Interviewer: This site mixes greasy side chains with polar groups and exposed backbone, so a binder must cover the former without stranding the latter. The target is a C1q-related factor-like protein from Ovalentaria incertae sedis, and the binder is a nanobody.

The target sequence is: MNFYVAFFTLLFCGLTLAQYTNGTYESEDSQAQSCHPDMCQLMKDFDVMKENQEDMKTRLKNCENHMLKLKKVAPRVVFSAKTNASAAIGPYNKDTILVYGKVITNMGNAYNPDTGIFTAPVTGTYYFTFFYHAGGEQWSHLSLIKNSEIILDSSDHRTADDEADNGGNAVFLQLQRGDLVFVRLRASTHVWGEGYGTSFSGFLLDYD

The starting nanobody is: EVQLVESGGGLVQAGGSLRLSCVASGISLSKIVLAWYRQPPGNERDWVATILEDITSYADSVKGRFTVSRDNAKNTLYLQMNSLEPEDTATYYCWDENRNIWGQGTLVTVSS

The predicted pose of the binder on its target:
Amino acid sequence: MNFYVAFFTLLFCGLTLAQYTNGTYESEDSQAQSCHPDMCQLMKDFDVMKENQEDMKTRLKNCENHMLKLKKVAPRVVFSAKTNASAAIGPYNKDTILVYGKVITNMGNAYNPDTGIFTAPVTGTYYFTFFYHAGGEQWSHLSLIKNSEIILDSSDHRTADDEADNGGNAVFLQLQRGDLVFVRLRASTHVWGEGYGTSFSGFLLDYD
Amino acid sequence: EVQLVESGGGLVQAGGSLRLSCVASGISLSKIVLAWYRQPPGNERDWVATILEDITSYADSVKGRFTVSRDNAKNTLYLQMNSLEPEDTATYYCWDENRNIWGQGTLVTVSS
């Protein structure tokens, strides 16, 4: 919940109400024939004030409801996870969802450490990173997938010198509620597991 | 309303094979994440396998023995279980991850 947005909203509601109530009314109303002219005018002014008060109460209630709605709709969505395995993951015969089963953080529970899939709980802009450790003589090829679409790739080729390397990529990504994001391990490639920097992270930057 | 109904469970001897089915109604299985979970007697549910289109993933304990697949024409998810072990005894559930909807489960018992 952004405190400044809630505070600014209250100021706008207050300012608008102040501008709305500045008025003087002339009366041609004969309904007050049984009262002194000064009292008749006072009664009309009182009625106008009551109407304005009721209008202000309604608008204030609407602003309060909107503030509560904003507060409830701004969830924390943050995750970081790493793989469980202490050795190589892959190669496999088919493209595989890379499961980061060891949760470091999972605020909002949008990342499922069983399946390796992040599900956007709200429409908004998200940030994702993935990193991996590549073992020297084997290829590594990871892709960040949104639903069925490849968003990013990162790969590392074999080296003759047995030099390990780290790779990864990052993206800001607009998601709709229910969109899925995960890391795909390409068939016939591998990465190294826990303790080698193979991780997946993301968070909600701003919601719509 | 979306429903998932598992079937194909039963008693099988160790080393045997069994194929579980999960029939979906109220949804198309294309472009959604489907998973198999199992709950051994007296234990919590354990993840078994996941499928999204052609992409699959398996728990280490079942790799090479279990195969997940789908038939979109029959709106059915399958789990082919080979080389069954007594430790595979559990109630097996299918799960729609997109909607967080579970089936009722089908019991698999693997005898020694």

What kind of evidence do we have?

Designer: All structures and effects on binding here are computed, not measured. Each mutant is built on and compared with the incumbent, the best design so far. Numbering runs sequentially along each chain, without an antibody scheme.

Interviewer: What does p.Asp54Asn do in CDR2?

Designer: The binder's Asp54 has no steady contact with the target. Predicted affinity falls sharply, and the mutant has no reliable docked position. The contacts do not explain this loss.

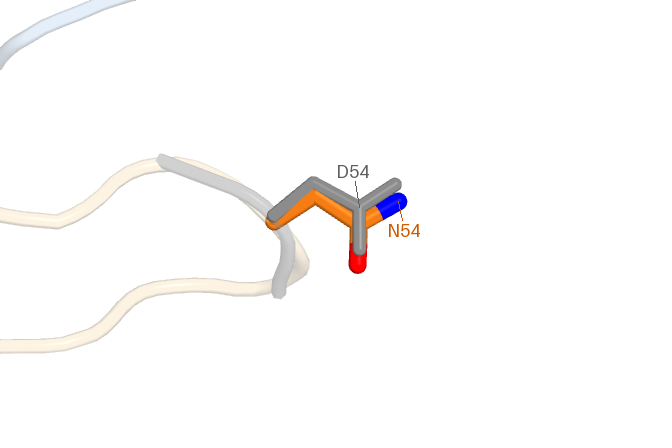
The p.Asp54Asn site, old side chain gray and new orange, with no target residue (blue in other close-ups) near enough to draw. In every panel, a dashed line is a polar contact in that particular model; the description keeps to bonds found in a majority of the models.

Interviewer: And p.Ser57Tyr, also in CDR2?

Designer: Ser57 hydrogen-bonds to the backbone of target Ile97. The mutant is a far poorer predicted binder and cannot be placed with confidence. A ring may be too bulky so near the target's main chain.

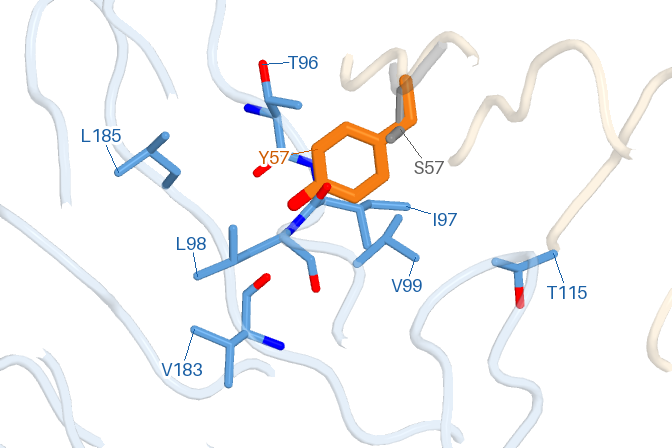
The p.Ser57Tyr mutant laid onto the earlier design's pose, near target Thr96, Ile97 and Val99.

Interviewer: What about p.Glu97Gln in CDR3?

Designer: The binder's Glu97 touches and hydrogen-bonds to target Asn112 and Thr115. Computed binding goes up greatly, making this the incumbent. Gln97 still touches Asn112 and bonds to Thr115, and adds bonds to target Thr119 and the Ile117 backbone. An amide donates hydrogen bonds as well as accepting them, which probably suits these partners better than a carboxylate.

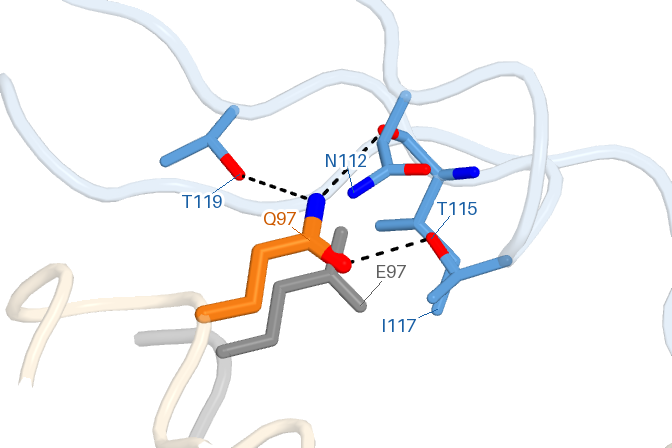
The p.Glu97Gln site with target Asn112, Thr115, Ile117 and Thr119.

Interviewer: How does p.Ser57Ile fare?

Designer: In this incumbent, Ser57 only grazes target Ile97 and Val99. The mutation is predicted to weaken binding severely, leaving no dependable pose. Isoleucine branches close to its backbone and has no polar tip, so it may crowd the site without offering a bond.

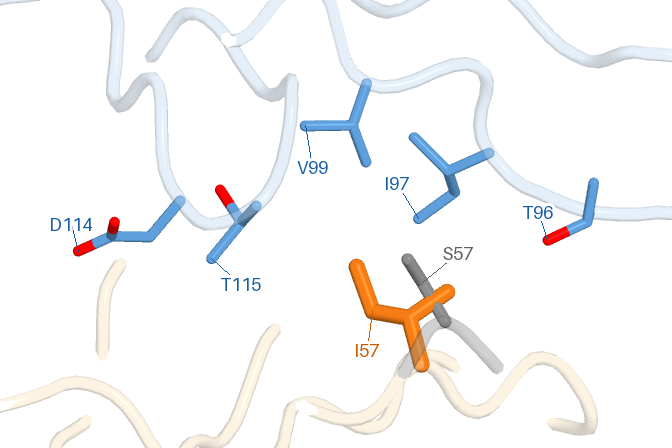
The p.Ser57Ile site with target Thr96, Ile97 and Val99.

Interviewer: What happens with p.Val33Ile/p.Ala35Ser in CDR1?

Designer: Val33 rests against target Ile117 and Leu180, while Ala35 brushes target Thr115. Predicted affinity falls. Ile33 additionally reaches target Phe182 and Ser35 still just brushes Thr115, but binder Gln97 loses its packing against target Asn112. Extra bulk may shift the fit, though neither mutation can be blamed alone.

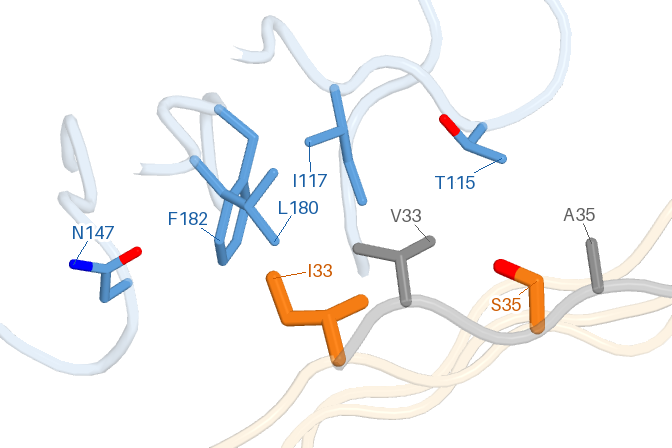
The p.Val33Ile/p.Ala35Ser sites with target Thr115, Ile117, Leu180 and Phe182.

Interviewer: And p.Ser57Asn?

Designer: Ser57 again starts in faint contact with target Ile97 and Val99. This mutant is a far better predicted binder and becomes the incumbent. Asn57 lies against Ile97 and hydrogen-bonds to its backbone, while binder Glu53 regains a bond to target Ser148. A short amide seems to span a gap that serine bridges unreliably.

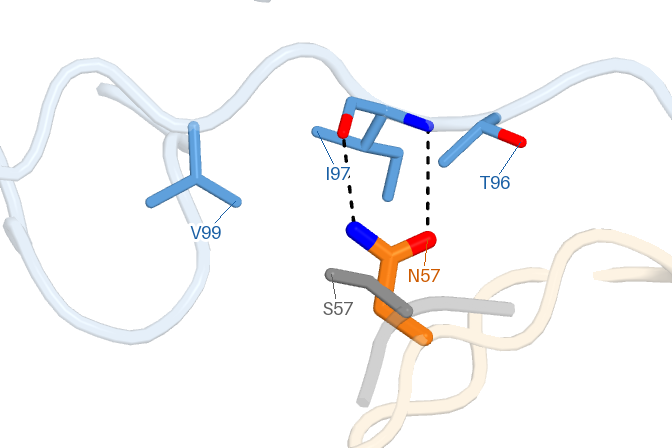
The p.Ser57Asn site with target Thr96, Ile97 and Val99.

Interviewer: What does p.Asn57Phe do?

Designer: It replaces the amide bonded to the backbone of target Ile97. Computed binding drops steeply, with no trustworthy placement. The ring cannot make that bond and probably lacks room.

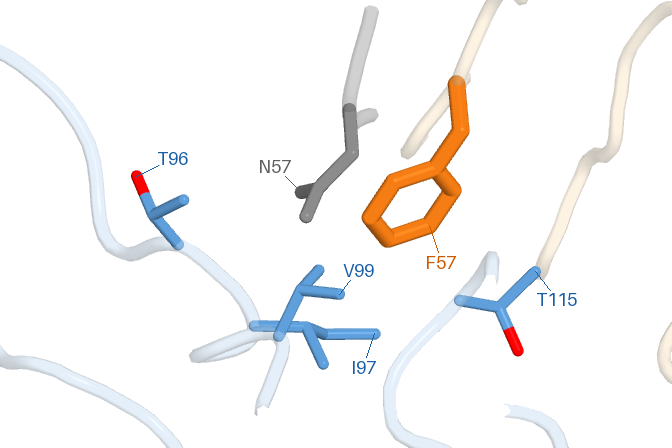
The p.Asn57Phe site with target Ile97, Val99 and Thr115.

Interviewer: How about p.Leu52Met/p.Asn57Tyr?

Designer: Leu52, in CDR2, sits against target Leu180 and Phe182, and Asn57 holds the backbone of target Ile97. Predicted affinity falls a long way, and no convincing complex emerges. Tyrosine is the likelier cause, given its earlier result at this position, but the pair does not isolate it.

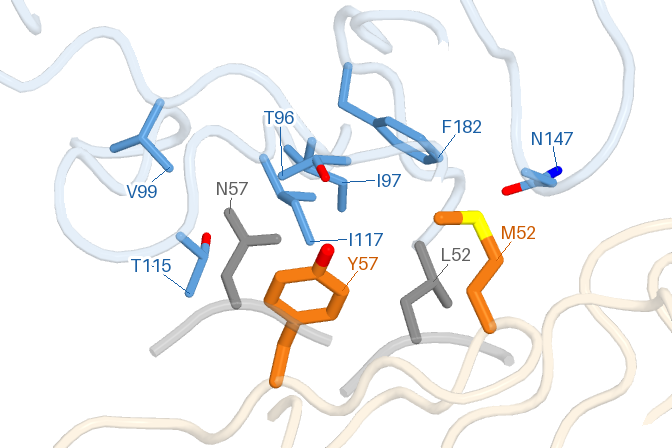
The p.Leu52Met/p.Asn57Tyr sites with target Ile97, Val99, Ile117 and Phe182.

Interviewer: What comes of p.Glu53His?

Designer: Glu53, in CDR2, hydrogen-bonds to target Ser148. Computed binding is about level, so the incumbent stays. His53 leans on Ser148 and bonds to the backbone of target Asn147, apparently an even trade.

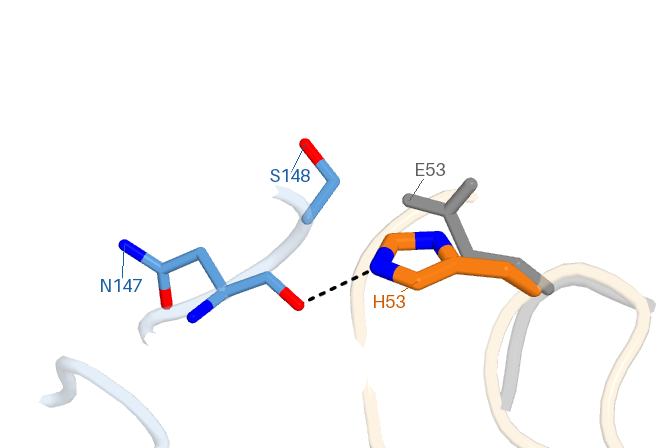
The p.Glu53His site with target Asn147 and Ser148.

Interviewer: And p.Glu53Leu?

Designer: This replaces the same glutamate, bonded to target Ser148. Predicted affinity hardly moves, and Glu53 is kept. Leucine touches Ser148 without bonding to it, which suggests that the bond adds little, perhaps because water serves equally well.

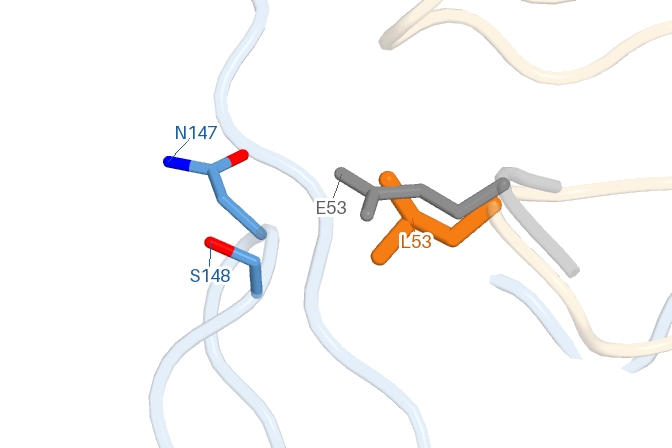
The p.Glu53Leu site with target Asn147 and Ser148.

Interviewer: What happens with p.Val33Ala/p.Ile55Leu?

Designer: Val33 contacts target Ile117 and Leu180, and Ile55, in CDR2, contacts target Thr96 and Ile97. Predicted affinity rises, and both mutations join the incumbent. Ala33 keeps only Leu180, while Leu55 meets target Asp95, Ile97 and Phe182. New hydrogen bonds link binder Tyr37 to target Asn112 and binder Asn98 to the backbone of target Gly178. The surfaces may settle closer, but the credit cannot be divided.

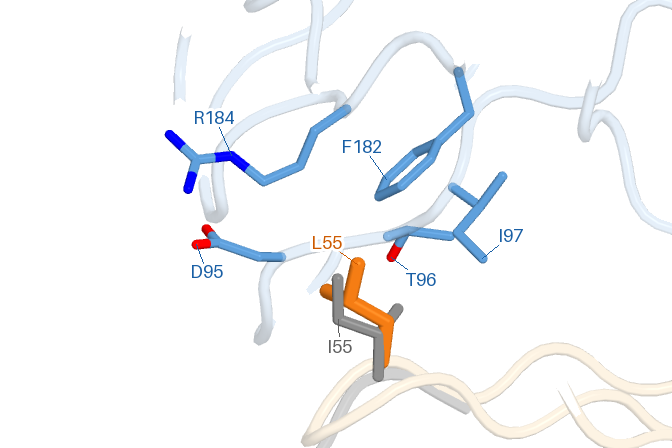
The p.Ile55Leu site with target Asp95, Thr96, Ile97 and Phe182.

Interviewer: How does p.Asn57Ser/p.Gln97Asp fare?

Designer: Asn57 bonds to the backbone of target Ile97, and binder Gln97 to target Thr115, Thr119 and the Ile117 backbone. The result is a much poorer predicted binder. Ser57 makes only glancing contact, Asp97 bonds to target Asn112 and Thr115, and binder Ala33 loses target Leu180. Giving up both backbone bonds plausibly matters, though each mutation's share is unknown.

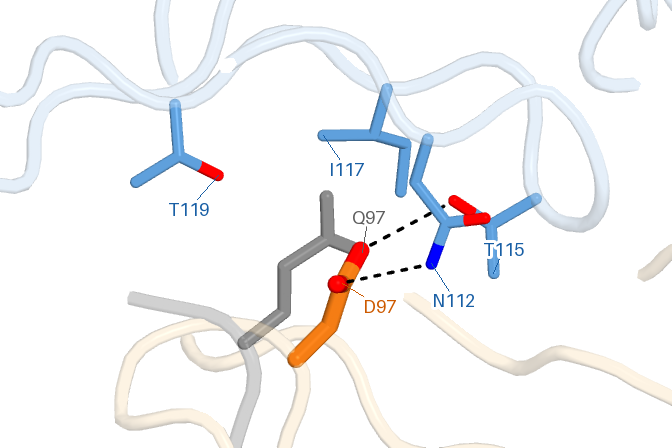
The p.Gln97Asp site with target Asn112, Thr115, Ile117 and Thr119.

Interviewer: What about p.Ala33Gly?

Designer: The methyl of Ala33 touches target Leu180. Computed binding is essentially unchanged, and alanine stays. Glycine scarcely reaches Leu180, while binder Glu53 gains packing against target Ser148. The methyl contact appears dispensable.

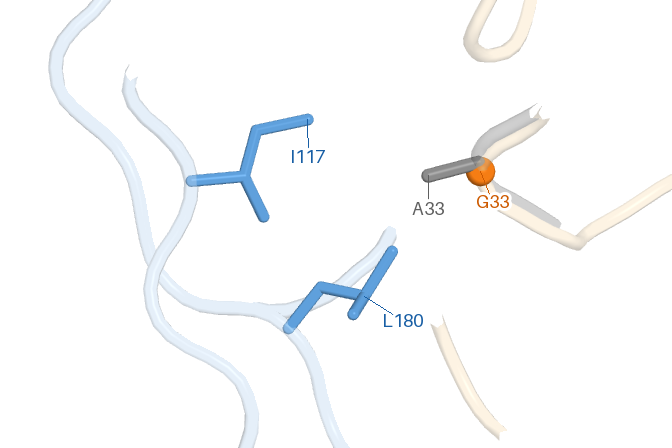
The p.Ala33Gly site with target Ile117 and Leu180.

Interviewer: And p.Asn98Gln in CDR3?

Designer: Asn98 bonds to the backbone of target Gly178 and rests on target Leu180. The mutant is a comparable predicted binder and is not carried forward. Gln98 preserves both contacts and also touches target Thr119, so either amide length seems to fit.

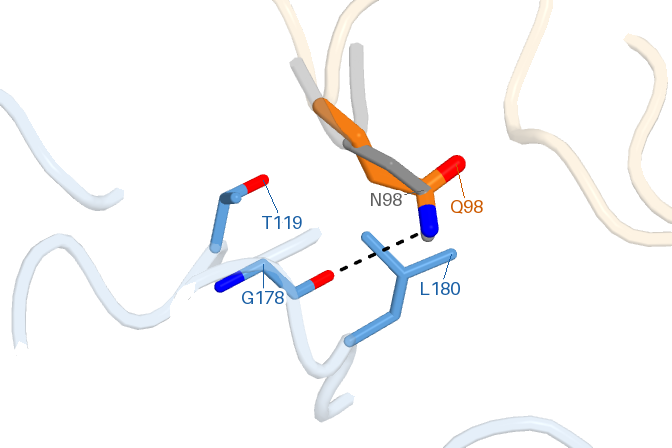
The p.Asn98Gln site with target Thr119, Gly178 and Leu180.

Interviewer: What does p.Glu53His do on the present incumbent?

Designer: Glu53 still bonds to target Ser148. Predicted affinity again holds steady, leaving glutamate in place. Histidine makes the same exchange as before, touching Ser148 and bonding to the backbone of target Asn147.

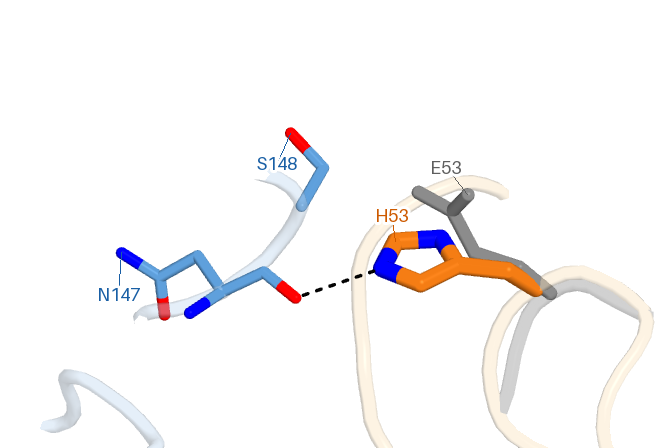
The p.Glu53His site in this background, with target Asn147 and Ser148.

Interviewer: How about p.Gln97Lys?

Designer: The binder's Gln97 bonds to target Thr115 and Thr119, and both touches target Ile117 and bonds to its backbone. Computed binding goes down drastically, and the pose becomes uncertain. Lysine is longer, charged and unable to accept hydrogen bonds. Together with the glutamate result, this suggests that the spot prefers a neutral amide to either charge.

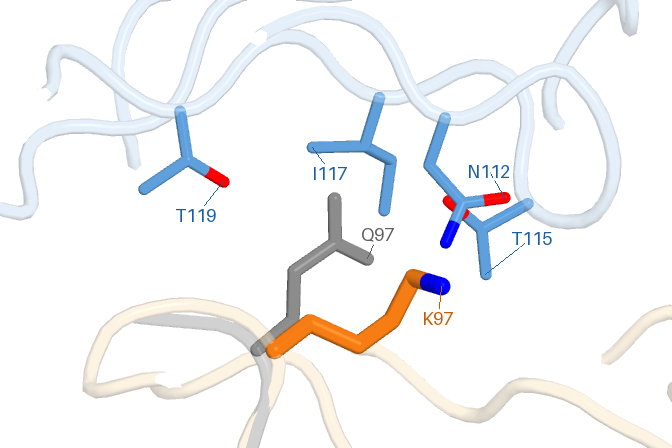
The p.Gln97Lys mutant laid onto the earlier design's pose, near target Asn112, Thr115, Ile117 and Thr119.

Interviewer: What comes of p.Leu52Pro/p.Leu55Tyr?

Designer: Leu52 covers target Leu180 and Phe182, and Leu55 meets target Asp95, Ile97 and Phe182. The pair is predicted to weaken binding greatly, with no reliable arrangement of the chains. Proline may distort CDR2, tyrosine may overfill its space, or both.

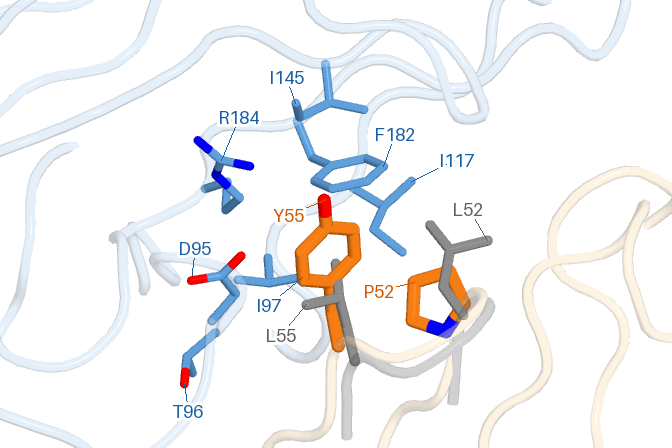
The p.Leu52Pro/p.Leu55Tyr sites with target Asp95, Ile97, Ile117 and Phe182.

Interviewer: And p.Leu52Met alone?

Designer: Leu52 starts against target Leu180 and Phe182. Predicted affinity is about the same, so leucine remains. Methionine keeps both contacts and reaches target Asn147, while binder Glu53 gains packing against target Ser148. A flexible hydrophobic chain seems acceptable, which points further to tyrosine as the trouble in p.Leu52Met/p.Asn57Tyr.

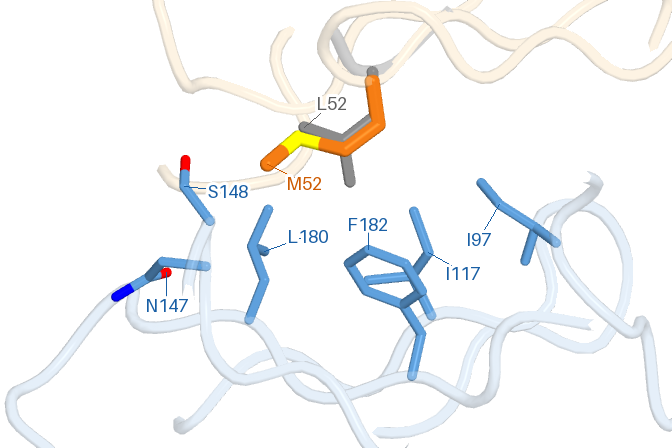
The p.Leu52Met site with target Asn147, Ser148, Leu180 and Phe182.

Interviewer: Which design comes out best overall?

Designer: The one carrying p.Val33Ala/p.Ile55Leu/p.Ser57Asn/p.Glu97Gln. It is a far better predicted binder than the start, and its interface is modelled with confidence.

Its sequence is: EVQLVESGGGLVQAGGSLRLSCVASGISLSKIALAWYRQPPGNERDWVATILEDLTNYADSVKGRFTVSRDNAKNTLYLQMNSLEPEDTATYYCWDQNRNIWGQGTLVTVSS

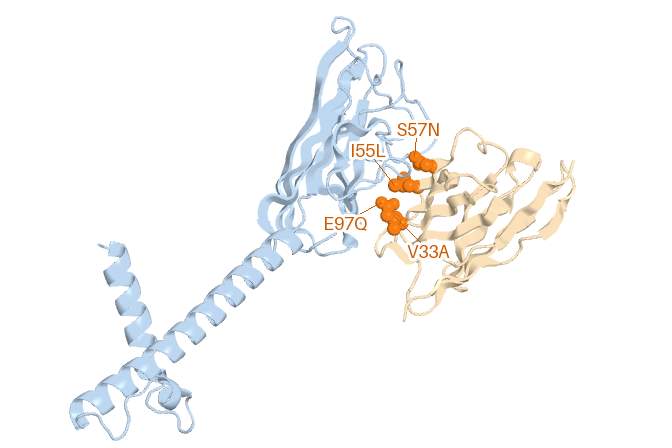
The whole final complex, target pale blue and binder pale orange, with side chains that differ from the start as orange spheres.

Interviewer: What does this target want from a binder?

Designer: Above all, the predictions favor two neutral amides that reach its backbone: binder Asn57 at target Ile97, and binder Gln97 at target Ile117, with further bonds to target Thr115 and Thr119.

Over the target's hydrophobic Ile97, Leu180 and Phe182, they favor leucine or methionine at binder position 52, and Leu55 together with alanine or glycine at 33. Either amide serves at 98, and 53 accepts glutamate, histidine or leucine. The binder's Tyr37, Trp47, Thr50 and Trp95 engage the target stretch holding Asn112, Asp114 and Thr115, but no mutant probes them.

The predictions argue against rings or isoleucine at 57, a charge at 97, and asparagine in place of Asp54. They also disfavor Ile33 with Ser35, and Pro52 with Tyr55, though that evidence applies only to the pairs.